Tuning a nanobody against spermine/spermidine acetyltransferase

The starting design is a 123-residue nanobody modelled against spermine/spermidine acetyltransferase. All structures and binding effects described here come from a prediction model, and none has been measured in a laboratory.

Target sequence: MKLRICEITIENRHEIANLKVTEEQHKFIESTVEDCLGDAETTYKKDAISVGLYDGDTPIGYAMYGWFEEEEKAVYLNQFVIDSACQGKGYAKPLLRLLMDHFKTEYNCKVMYLSIHPENKLAQKLYESIGFHLTGEIEDEWLHGKGFIMKRMLN

Starting nanobody: QVQLVESGGGLVQAGGSLRLSCAASGFTLPILKMGWYRQAPGKEREFVAAIRWSSGSTYYADSVKGRFTISRDNAKNTVYLQMNSLKPEDTAVYYCAVVVPRSRRIGRGEIYWGQGTQVTVSS

Folding the sequences together gives this model.
């Protein structure tokens, strides 16, 4: 594996936008990668950062993140997607560790947050295995119900 | 202050059509998504349809797929719900909802609700 975080450019946007989760995962993941790219480009602009996740020259995933709480130096991981064709190959943990290291070193972040669907037990176990824990906080209800907030210290 | 103004509800015979609209105002950040929920007497509020504001992607509850169409007019911050082939089971108060981002909290939107508009489908 030669895992890399790459900026979204005019040259790679189309291939990144075509990355997709499994049909089963759509129960828990409301937004497509195209939706997230559109949000970053138009709605959030400077407040959101989209990146492609690569193994060598191969696009395998997508992440979108931004600042959650400035006083805490906290980042919120809004979207983390591994393309359905690349799942089950051991990418998830190494990519999440790469993102956490990126947040620590490039942005001096101290805390990382994310949200999971309450019924997404596989994702919960994944995030717990790398040091996240449920905070007890719940985000607002939408298409797939409430989201459970998880937190991890980055040092 | 976020405000939602709903219109288009009413009484219609089974097989008929209605068009709901909802205009949103009073927000400082762009809309993430808008949509419709409904609540029948004695039941919990349930999701009906939503549209992602940036991309135009649409989402529907299984019970309305193929009969309802959600659309948007970005310039007017307005969402529409075209309801065709209406059934008595569609009788409910329909609530417009809008999700708006917090300025410093990406990935967590705040949801705001309209007051609701009654749709009644007679057999």
């Amino acid at each position: 594996m030669k895992l890399r975080i790459c900026e979204i450019t005019i040259e790679n946007r189309h291939e990144i936008a075509n990355l997709k989760v499994t049909e089963e995962q759509h129960k828990f993941i409301e937004s497509t990668v195209e939706d997230c790219l559109g949000d970053a480009e138009t709605t959030y602009k400077k407040d959101a950062i989209s990146v492609g996740l690569y193994d060598g020259d191969t696009p395998i995933g997508y992440a979108m993140y931004g600042w959650f709480e400035e006083e805490e130096k906290a980042v919120y991981l809004n979207q983390f997607v591994i393309d359905s064709a690349c799942q089950g190959k051991g990418y998830a943990k190494p990519l999440l560790r790469l993102l956490m290291d990126h947040f620590k070193t490039e942005y001096n972040c101290k805390v990382m947050y994310l949200s999971i669907h309450p019924e997404n037990k596989l994702a919960q176990k994944l995030y717990e295995s790398i040091g996240f824990h449920l905070t007890g906080e719940i985000e607002d209800e939408w298409l797939h119900g409430k989201g459970f907030i998880m937190k991890r210290m980055l040092n | 202050q976020v405000q939602l103004v709903e219109s288009g509800g009413g009484l219609v015979q089974a097989g008929g059509s209605l068009r709901l609209s909802c205009a949103a105002s009073g927000f400082t950040l762009p809309i993430l998504k808008m949509g419709w929920y409904r609540q029948a007497p004695g039941k919990e509020r349930e999701f009906v349809a939503a549209i992602r504001w940036s991309s135009g992607s649409t989402y529907y509850a299984d019970s309305v797929k193929g009969r309802f169409t959600i659309s948007r007019d970005n310039a007017k911050n307005t969402v529409y719900l075209q309801m065709n082939s209406l059934k008595p089971e569609d009788t409910a108060v329909y609530y417009c909802a809008v999700v708006v981002p917090r300025s410093r909290r990406i990935g967590r939107g705040e949801i705001y609700w309209g007051q609701g508009t009654q749709v009644t489908v007679s057999s």

Numbering runs sequentially along each chain, without an antibody scheme. The binder's CDR2 faces an acidic patch, where R52, S54, S55, S57 and Y59, joined by K33 of CDR1, make polar contacts with target E30, S31, D35 and D39. In CDR3, I106 nestles among target Y44, A48, M64, Y65, G66, Y76 and N78. Binder P30, L32 and P101 rest against the target helix bearing T43 and Y44, while framework Y37 and F47 help hold the target loop bearing W142 and L143.

Q: Binder R104, in CDR3, only grazes target W67 and F68. What does R104L do?

A: Predicted affinity is essentially unchanged, and the starting design remains the current lead. The leucine merely brushes target T43, Y44 and D47, apparently burying too little surface to matter. Binder R108 gains a salt bridge to target E139, with no net benefit.

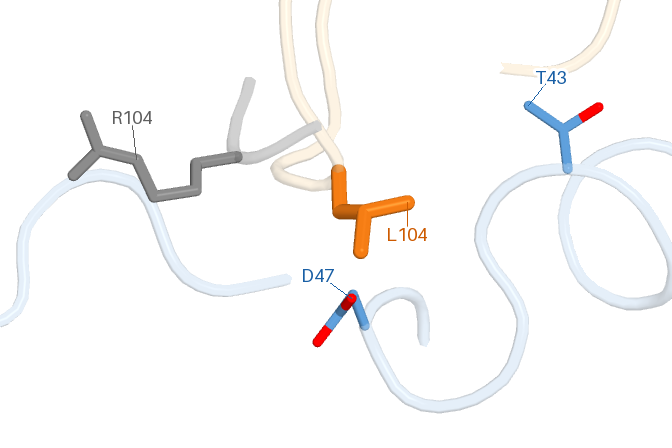
R104L near target T43 and D47, with the old binder laid onto the new pose, the old side chain gray, the new one orange and target residues blue. In every panel, a dashed line is a polar contact in that particular model; the text goes by what most predictions agree on, which may be fewer bonds.

Q: Binder L32 rests on target Y44, binder Y59 hydrogen-bonds to target E30 and D35 and touches L143, and binder G109 grazes target D140. How do L32N, Y59F and G109N fare together?

A: Predicted affinity stays about level, and the changes are not kept. Phenylalanine lacks tyrosine's hydrogen-bonding hydroxyl, but the model cannot place this variant reliably, so contacts do not explain the result.

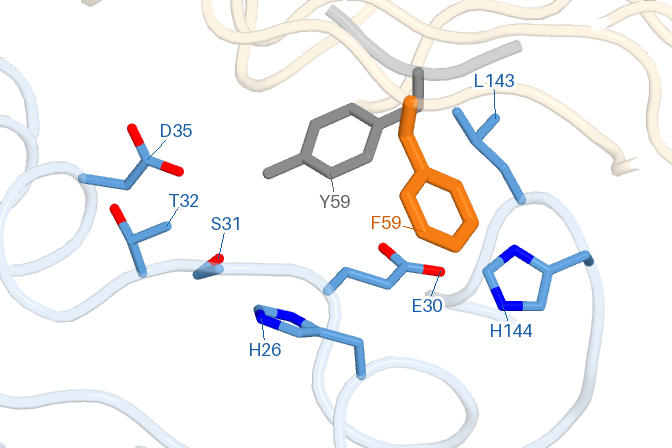
Y59F among target H26, E30, S31, T32, D35, L143 and H144.

Q: What if R104S puts a small polar residue where the binder's arginine skims target W67 and F68?

A: There is no real shift in predicted affinity, so the current lead stands. S104 makes a backbone hydrogen bond to target W67. The arginine side chain seems dispensable.

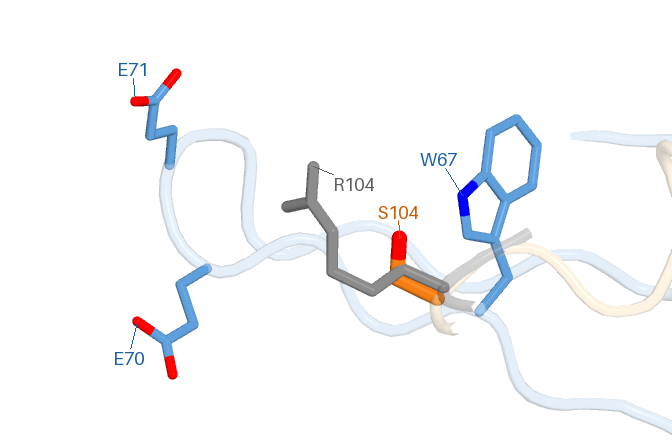
R104S beside target W67, E70 and E71.

Q: Binder A50 lightly touches target L143, binder S55 hydrogen-bonds to target D35, and binder I106 fills the pocket by target Y44. What follows from A50G, S55D and I106V?

A: Predicted affinity decreases, and no dependable pose emerges. Aspartate may repel target D35, and the shorter valine may underfill the pocket, but neither change is tested alone.

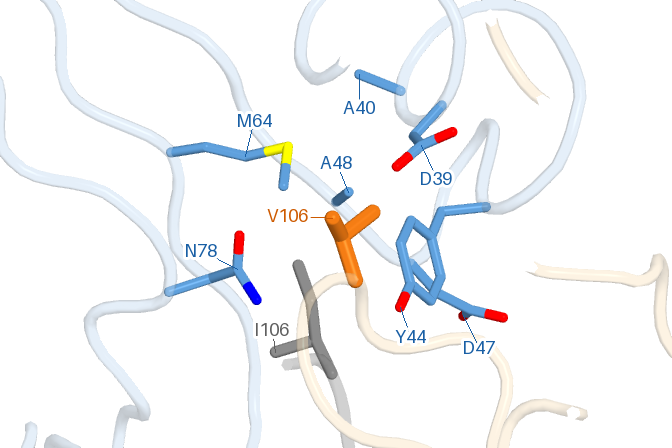
I106V, with the variant laid onto the earlier design's pose, near target D39, A40, Y44, D47, A48, M64 and N78.

Q: Binder G109, in CDR3, scarcely reaches target D140. What is the effect of G109R?

A: Predicted affinity holds steady, and glycine stays. The arginine forms a salt bridge with target E141, but the cost of ordering and desolvating a long side chain may cancel the attraction.

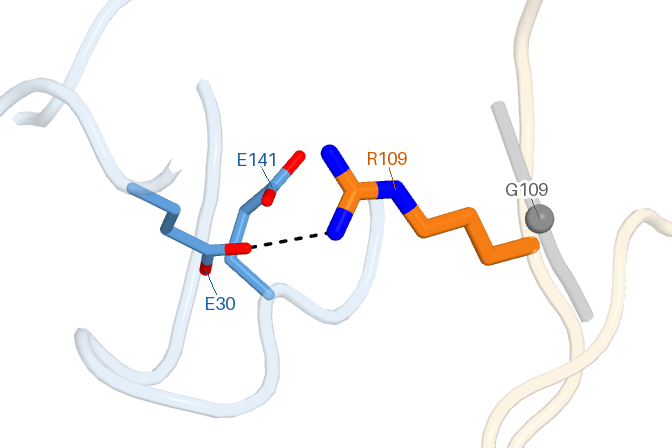
G109R with target E30 and E141.

Q: Binder L32 lies against target Y44, binder V99 against target W142, and binder I106 in the pocket. What happens with L32E, V99L and I106L?

A: Predicted affinity increases, and this variant becomes the current lead, carrying all three changes forward. E32 keeps the packing on target Y44 and adds a hydrogen bond to it, although it sits near the like charge of target D39. L99 still touches target W142, L106 still occupies the pocket, and binder R52 gains a salt bridge to target E30. The added polar contacts or leucine's different shape could be responsible, and the credit cannot be divided.

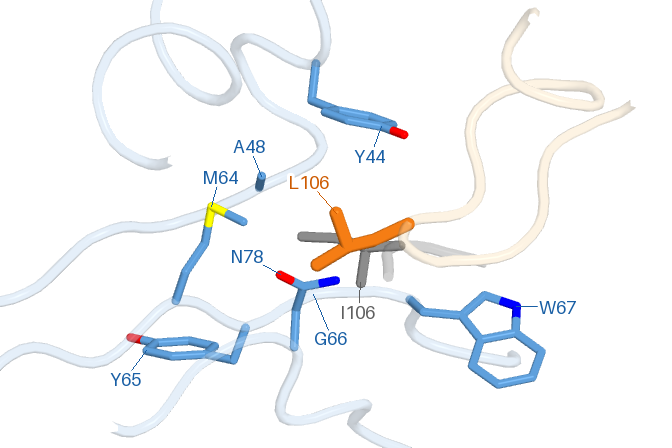
I106L among target Y44, A48, M64, Y65, G66, W67 and N78.

Q: Binder A50 now touches target W142, binder R52 forms salt bridges with target E30, D35 and D39, and binder R108 grazes target E139. What comes of A50V, R52H and R108W?

A: The combination decreases predicted affinity. V50 stays on target W142, and W108 spreads over target F68, Y76, E139 and I149. H52 touches target D35 and hydrogen-bonds to D39 but makes no salt bridges, and binder Y59 leaves target L143. Putting a mostly neutral histidine in the acidic patch probably costs more than the new packing returns.

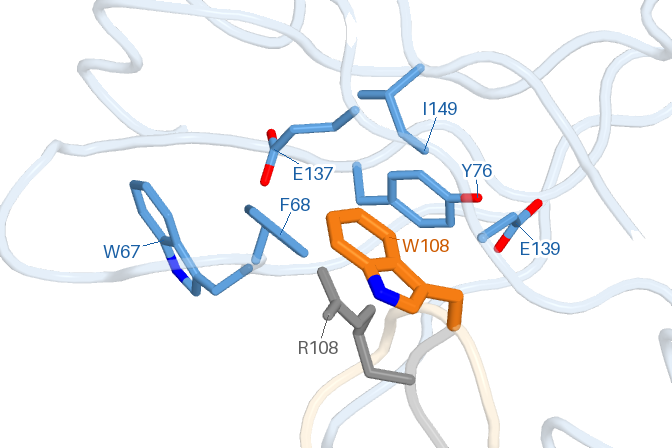
R108W near target W67, F68, Y76, E137, E139 and I149.

Q: Binder E32 and S57 hydrogen-bond to target Y44 and D35 respectively, and binder L106 sits in the pocket. How does the design respond to E32K, S57Q and L106M?

A: Its predicted affinity decreases. The pose is too uncertain to read, though disturbing either hydrogen bond or putting a more flexible side chain in the pocket could contribute.

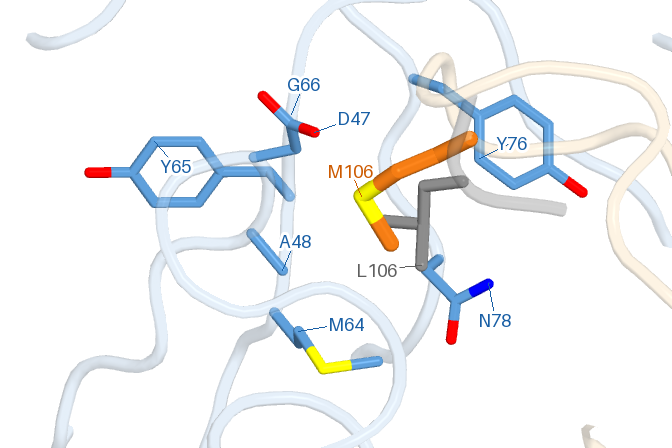
L106M with target D47, A48, M64, Y65, G66, Y76 and N78.

Q: Binder G35 skims target W142, binder R52 pairs with the acidic patch, and binder Y59 bonds to target D35 and touches L143. What about G35I, R52Y and Y59F?

A: Together they decrease predicted affinity. I35 and F59 both contact target L143, and Y52 hydrogen-bonds to target S31 and the E30 backbone. The arginine's salt bridges are gone, however, as are the links from binder K33 to target E30 and from binder Y37 to the target W142 backbone. Neutral contacts appear to be a poor substitute for charge pairing here.

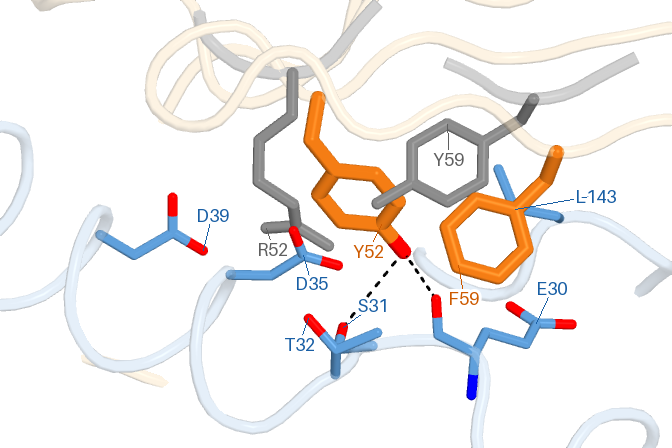
R52Y and Y59F facing target E30, S31, T32, D35, D39 and L143.

Q: With binder G35 near target W142, binder R52 in the acidic patch and binder P101 on target Y44, what do G35P, R52S and P101L do?

A: Predicted affinity decreases, with no trustworthy placement of the binder. Serine lacks arginine's reach and charge, and adding one proline while removing another may also disturb the backbone.

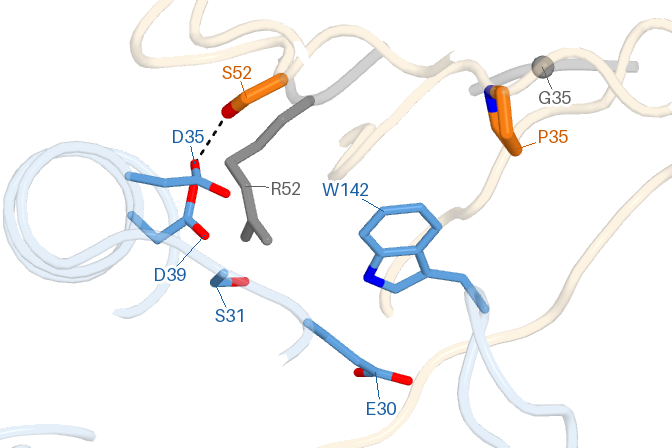
R52S and G35P with target E30, S31, D35, D39 and W142.

Q: Binder I31 just reaches target T43, while binder R52 and S57 both engage target D35 in the acidic patch. Where do I31L, R52V and S57M take the design?

A: Predicted affinity decreases sharply. The model offers no reliable pose, but a plausible cause is that hydrophobic side chains leave the target's carboxylates without polar partners.

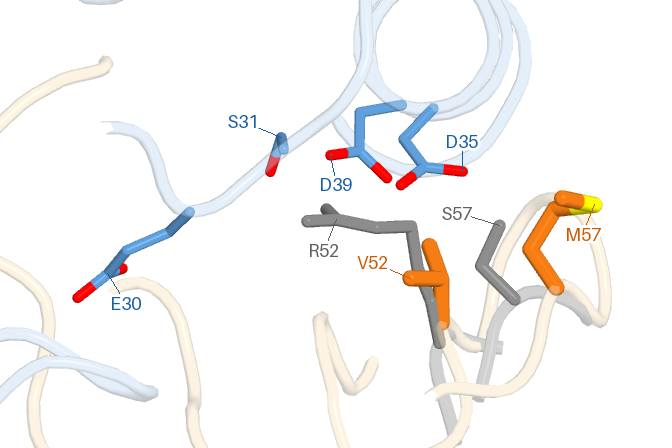
R52V and S57M beside target E30, S31, D35 and D39.

Q: Binder K33, in CDR1, forms a salt bridge with target E30 and lies against target W142. What does K33N do by itself?

A: It decreases predicted affinity. Asparagine keeps the contact with target W142 but loses the salt bridge, and binder R52 loses its own bridge to target E30 too. This single change suggests that lysine's length and charge matter beyond its packing.

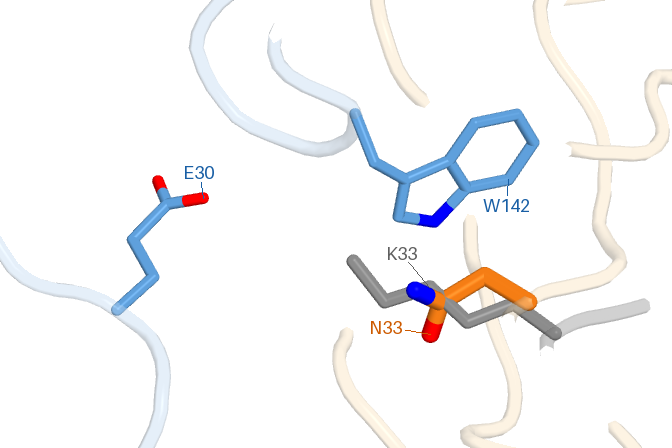
K33N with target E30 and W142.

Q: Binder S57, in CDR2, hydrogen-bonds to target D35. How does S57I compare?

A: Predicted affinity decreases, and the binding geometry is uncertain. Isoleucine has no hydroxyl to offer the aspartate, and its bulk may crowd the site. That reading also fits the variants carrying glutamine or methionine here.

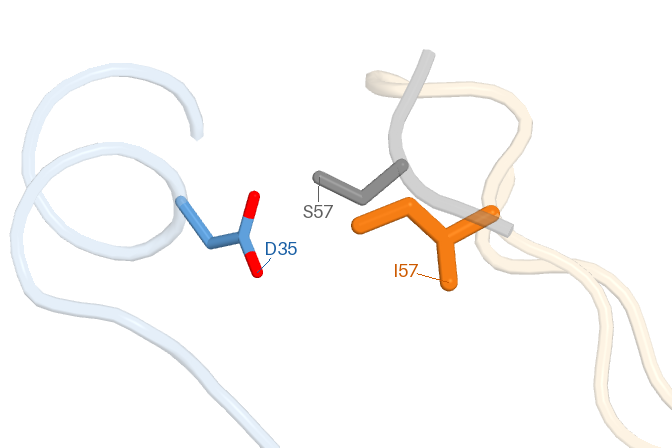
S57I next to target D35.

Q: In the current lead, binder R104 makes only glancing contact with target D47. What happens when R104G removes the side chain?

A: Predicted affinity increases greatly, and the variant becomes the current lead. G104 makes a backbone hydrogen bond to target D47, and binder P101 gains contact with target T43. Binder E32 is no longer close to target D39, while binder L99 leaves target W142. Leucine and serine made little difference here, albeit in the starting design, so the gain probably reflects glycine's backbone freedom, which lets CDR3 settle differently, more than the removal of arginine.

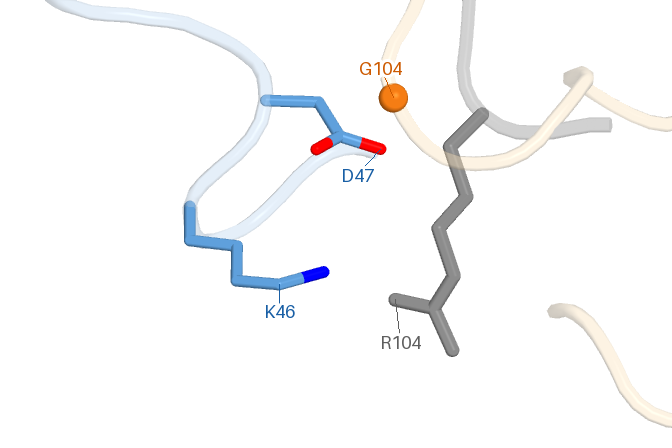
R104G beside target K46 and D47.

Q: Binder P30 rests on target T43, binder P101 on target T43 and Y44, and binder I111 on target W142. What results from P30G, P101S and I111F?

A: Predicted affinity decreases. F111 stays on target W142 and S101 on target Y44, but G30 hardly reaches target T43. Binder I31 and S103 gain hydrogen bonds to target T43 and D47 respectively, while G104 loses its bond. The prolines may have been holding the loops in a useful shape.

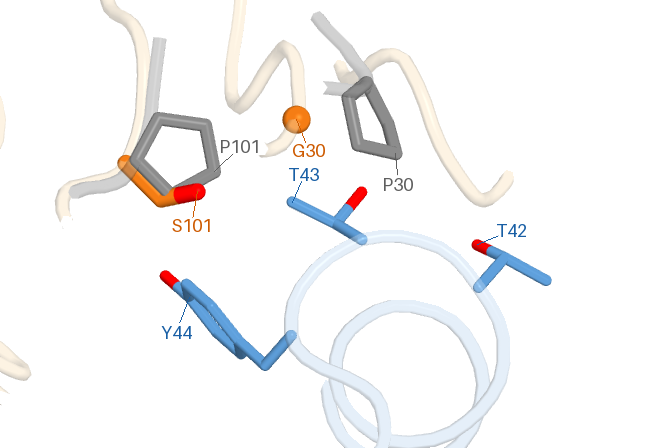
P101S and P30G along target T42, T43 and Y44.

Q: Binder P30 touches target T43, and binder E32 and S54 hydrogen-bond to target Y44 and D39 respectively. How do P30N, E32A and S54K turn out?

A: This set decreases predicted affinity. N30 bonds to the target T43 backbone, but A32 only brushes target T43 and Y44, and K54 skims target T42 and T43 without pairing with D39. The lost hydrogen bonds and packing are the likely cost, and an unpaired positive charge seems not to repay it.

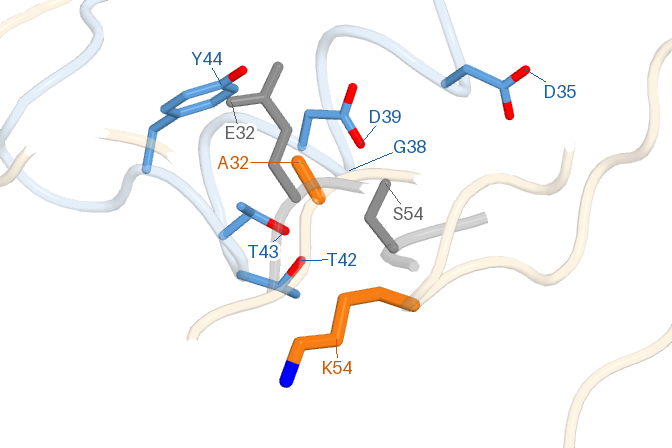
S54K and E32A near target D35, G38, D39, T42, T43 and Y44.

Q: Binder R105, in CDR3, now forms a salt bridge with target E69. What does R105S change?

A: Predicted affinity is much the same, and arginine is retained. Serine hydrogen-bonds to the target F68 backbone, while binder R108 loses a salt bridge to target E137. These charge pairs may contribute little, or the new bond may offset their loss.

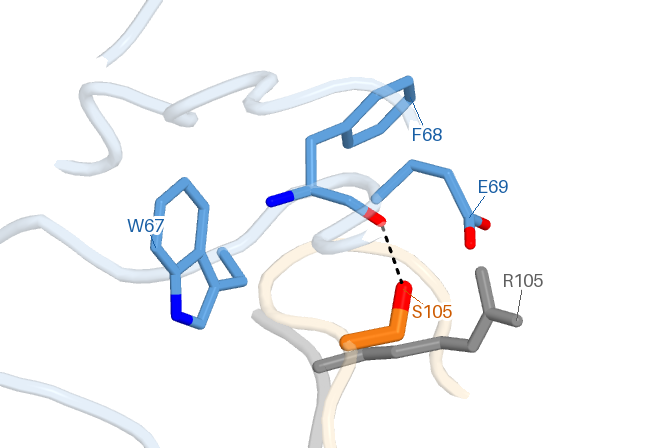
R105S with target W67, F68 and E69.

Q: Binder K33 pairs with target E30 and touches W142 and L143, binder G104 bonds to target D47, and binder G107 grazes target Y76. What is the effect of K33Q, G104R and G107N?

A: Predicted affinity decreases steeply, and the pose shifts. Q33 and N107 hydrogen-bond to target W142 and E139 respectively, but the lysine's salt bridge and the glycine's backbone bond disappear. Binder L106 also slips off target Y44 and A48, and binder S54 loses its packing against target D39. The result agrees with the single changes at positions 33 and 104, though the share due to G107N is unknown.

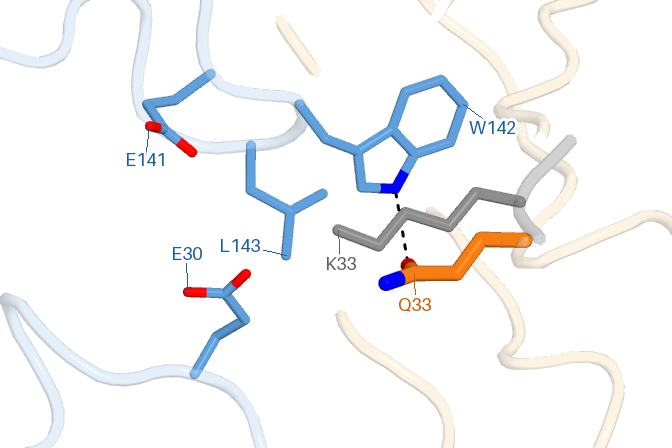
K33Q among target E30, E141, W142 and L143.

The best design overall carries L32E, V99L, R104G and I106L. Its predicted affinity is far above that of the start, and its interface is modelled with moderate confidence.

Final nanobody: QVQLVESGGGLVQAGGSLRLSCAASGFTLPIEKMGWYRQAPGKEREFVAAIRWSSGSTYYADSVKGRFTISRDNAKNTVYLQMNSLKPEDTAVYYCAVLVPRSGRLGRGEIYWGQGTQVTVSS

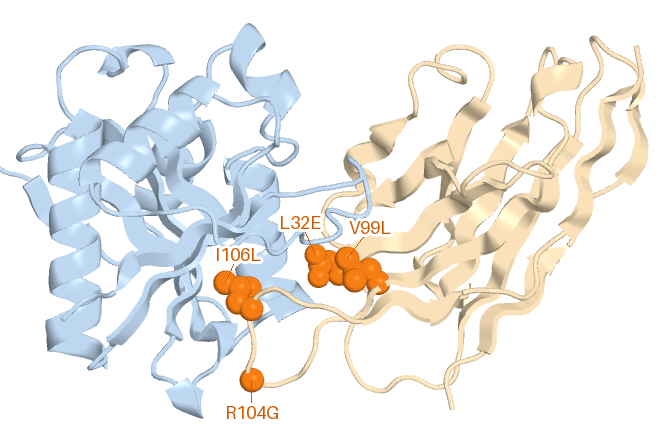
The whole final complex, with the target pale blue, the binder pale orange and the side chains that differ from the start as orange spheres.

Against this target, the predictions favor long, positive side chains at binder positions 33 and 52, facing target E30, D35 and D39. K33 is supported by a single change, and every replacement of R52 lowers predicted affinity, though always in company with other changes. Around them, small hydrogen-bonding serines suit positions 54, 55 and 57.

In CDR3, the predictions favor glycine at 104, bonding through the backbone to target D47. The preferred design also has leucine at 106 in the pocket by target Y44 and A48, and glutamate at CDR1 position 32 against target Y44, although their separate contributions are unresolved. Binder prolines 30 and 101 rest on the target helix, while the aromatic and aliphatic side chains of binder Y37, F47, A50 and I111 cradle target W142 and L143.

The predictions argue against neutralizing binder K33 or R52, putting bulky or acidic residues in place of those CDR2 serines, or restoring arginine at 104. Salt bridges from binder positions 105 and 109 appear optional, so positive charge is best placed where it reaches the target's acidic patch.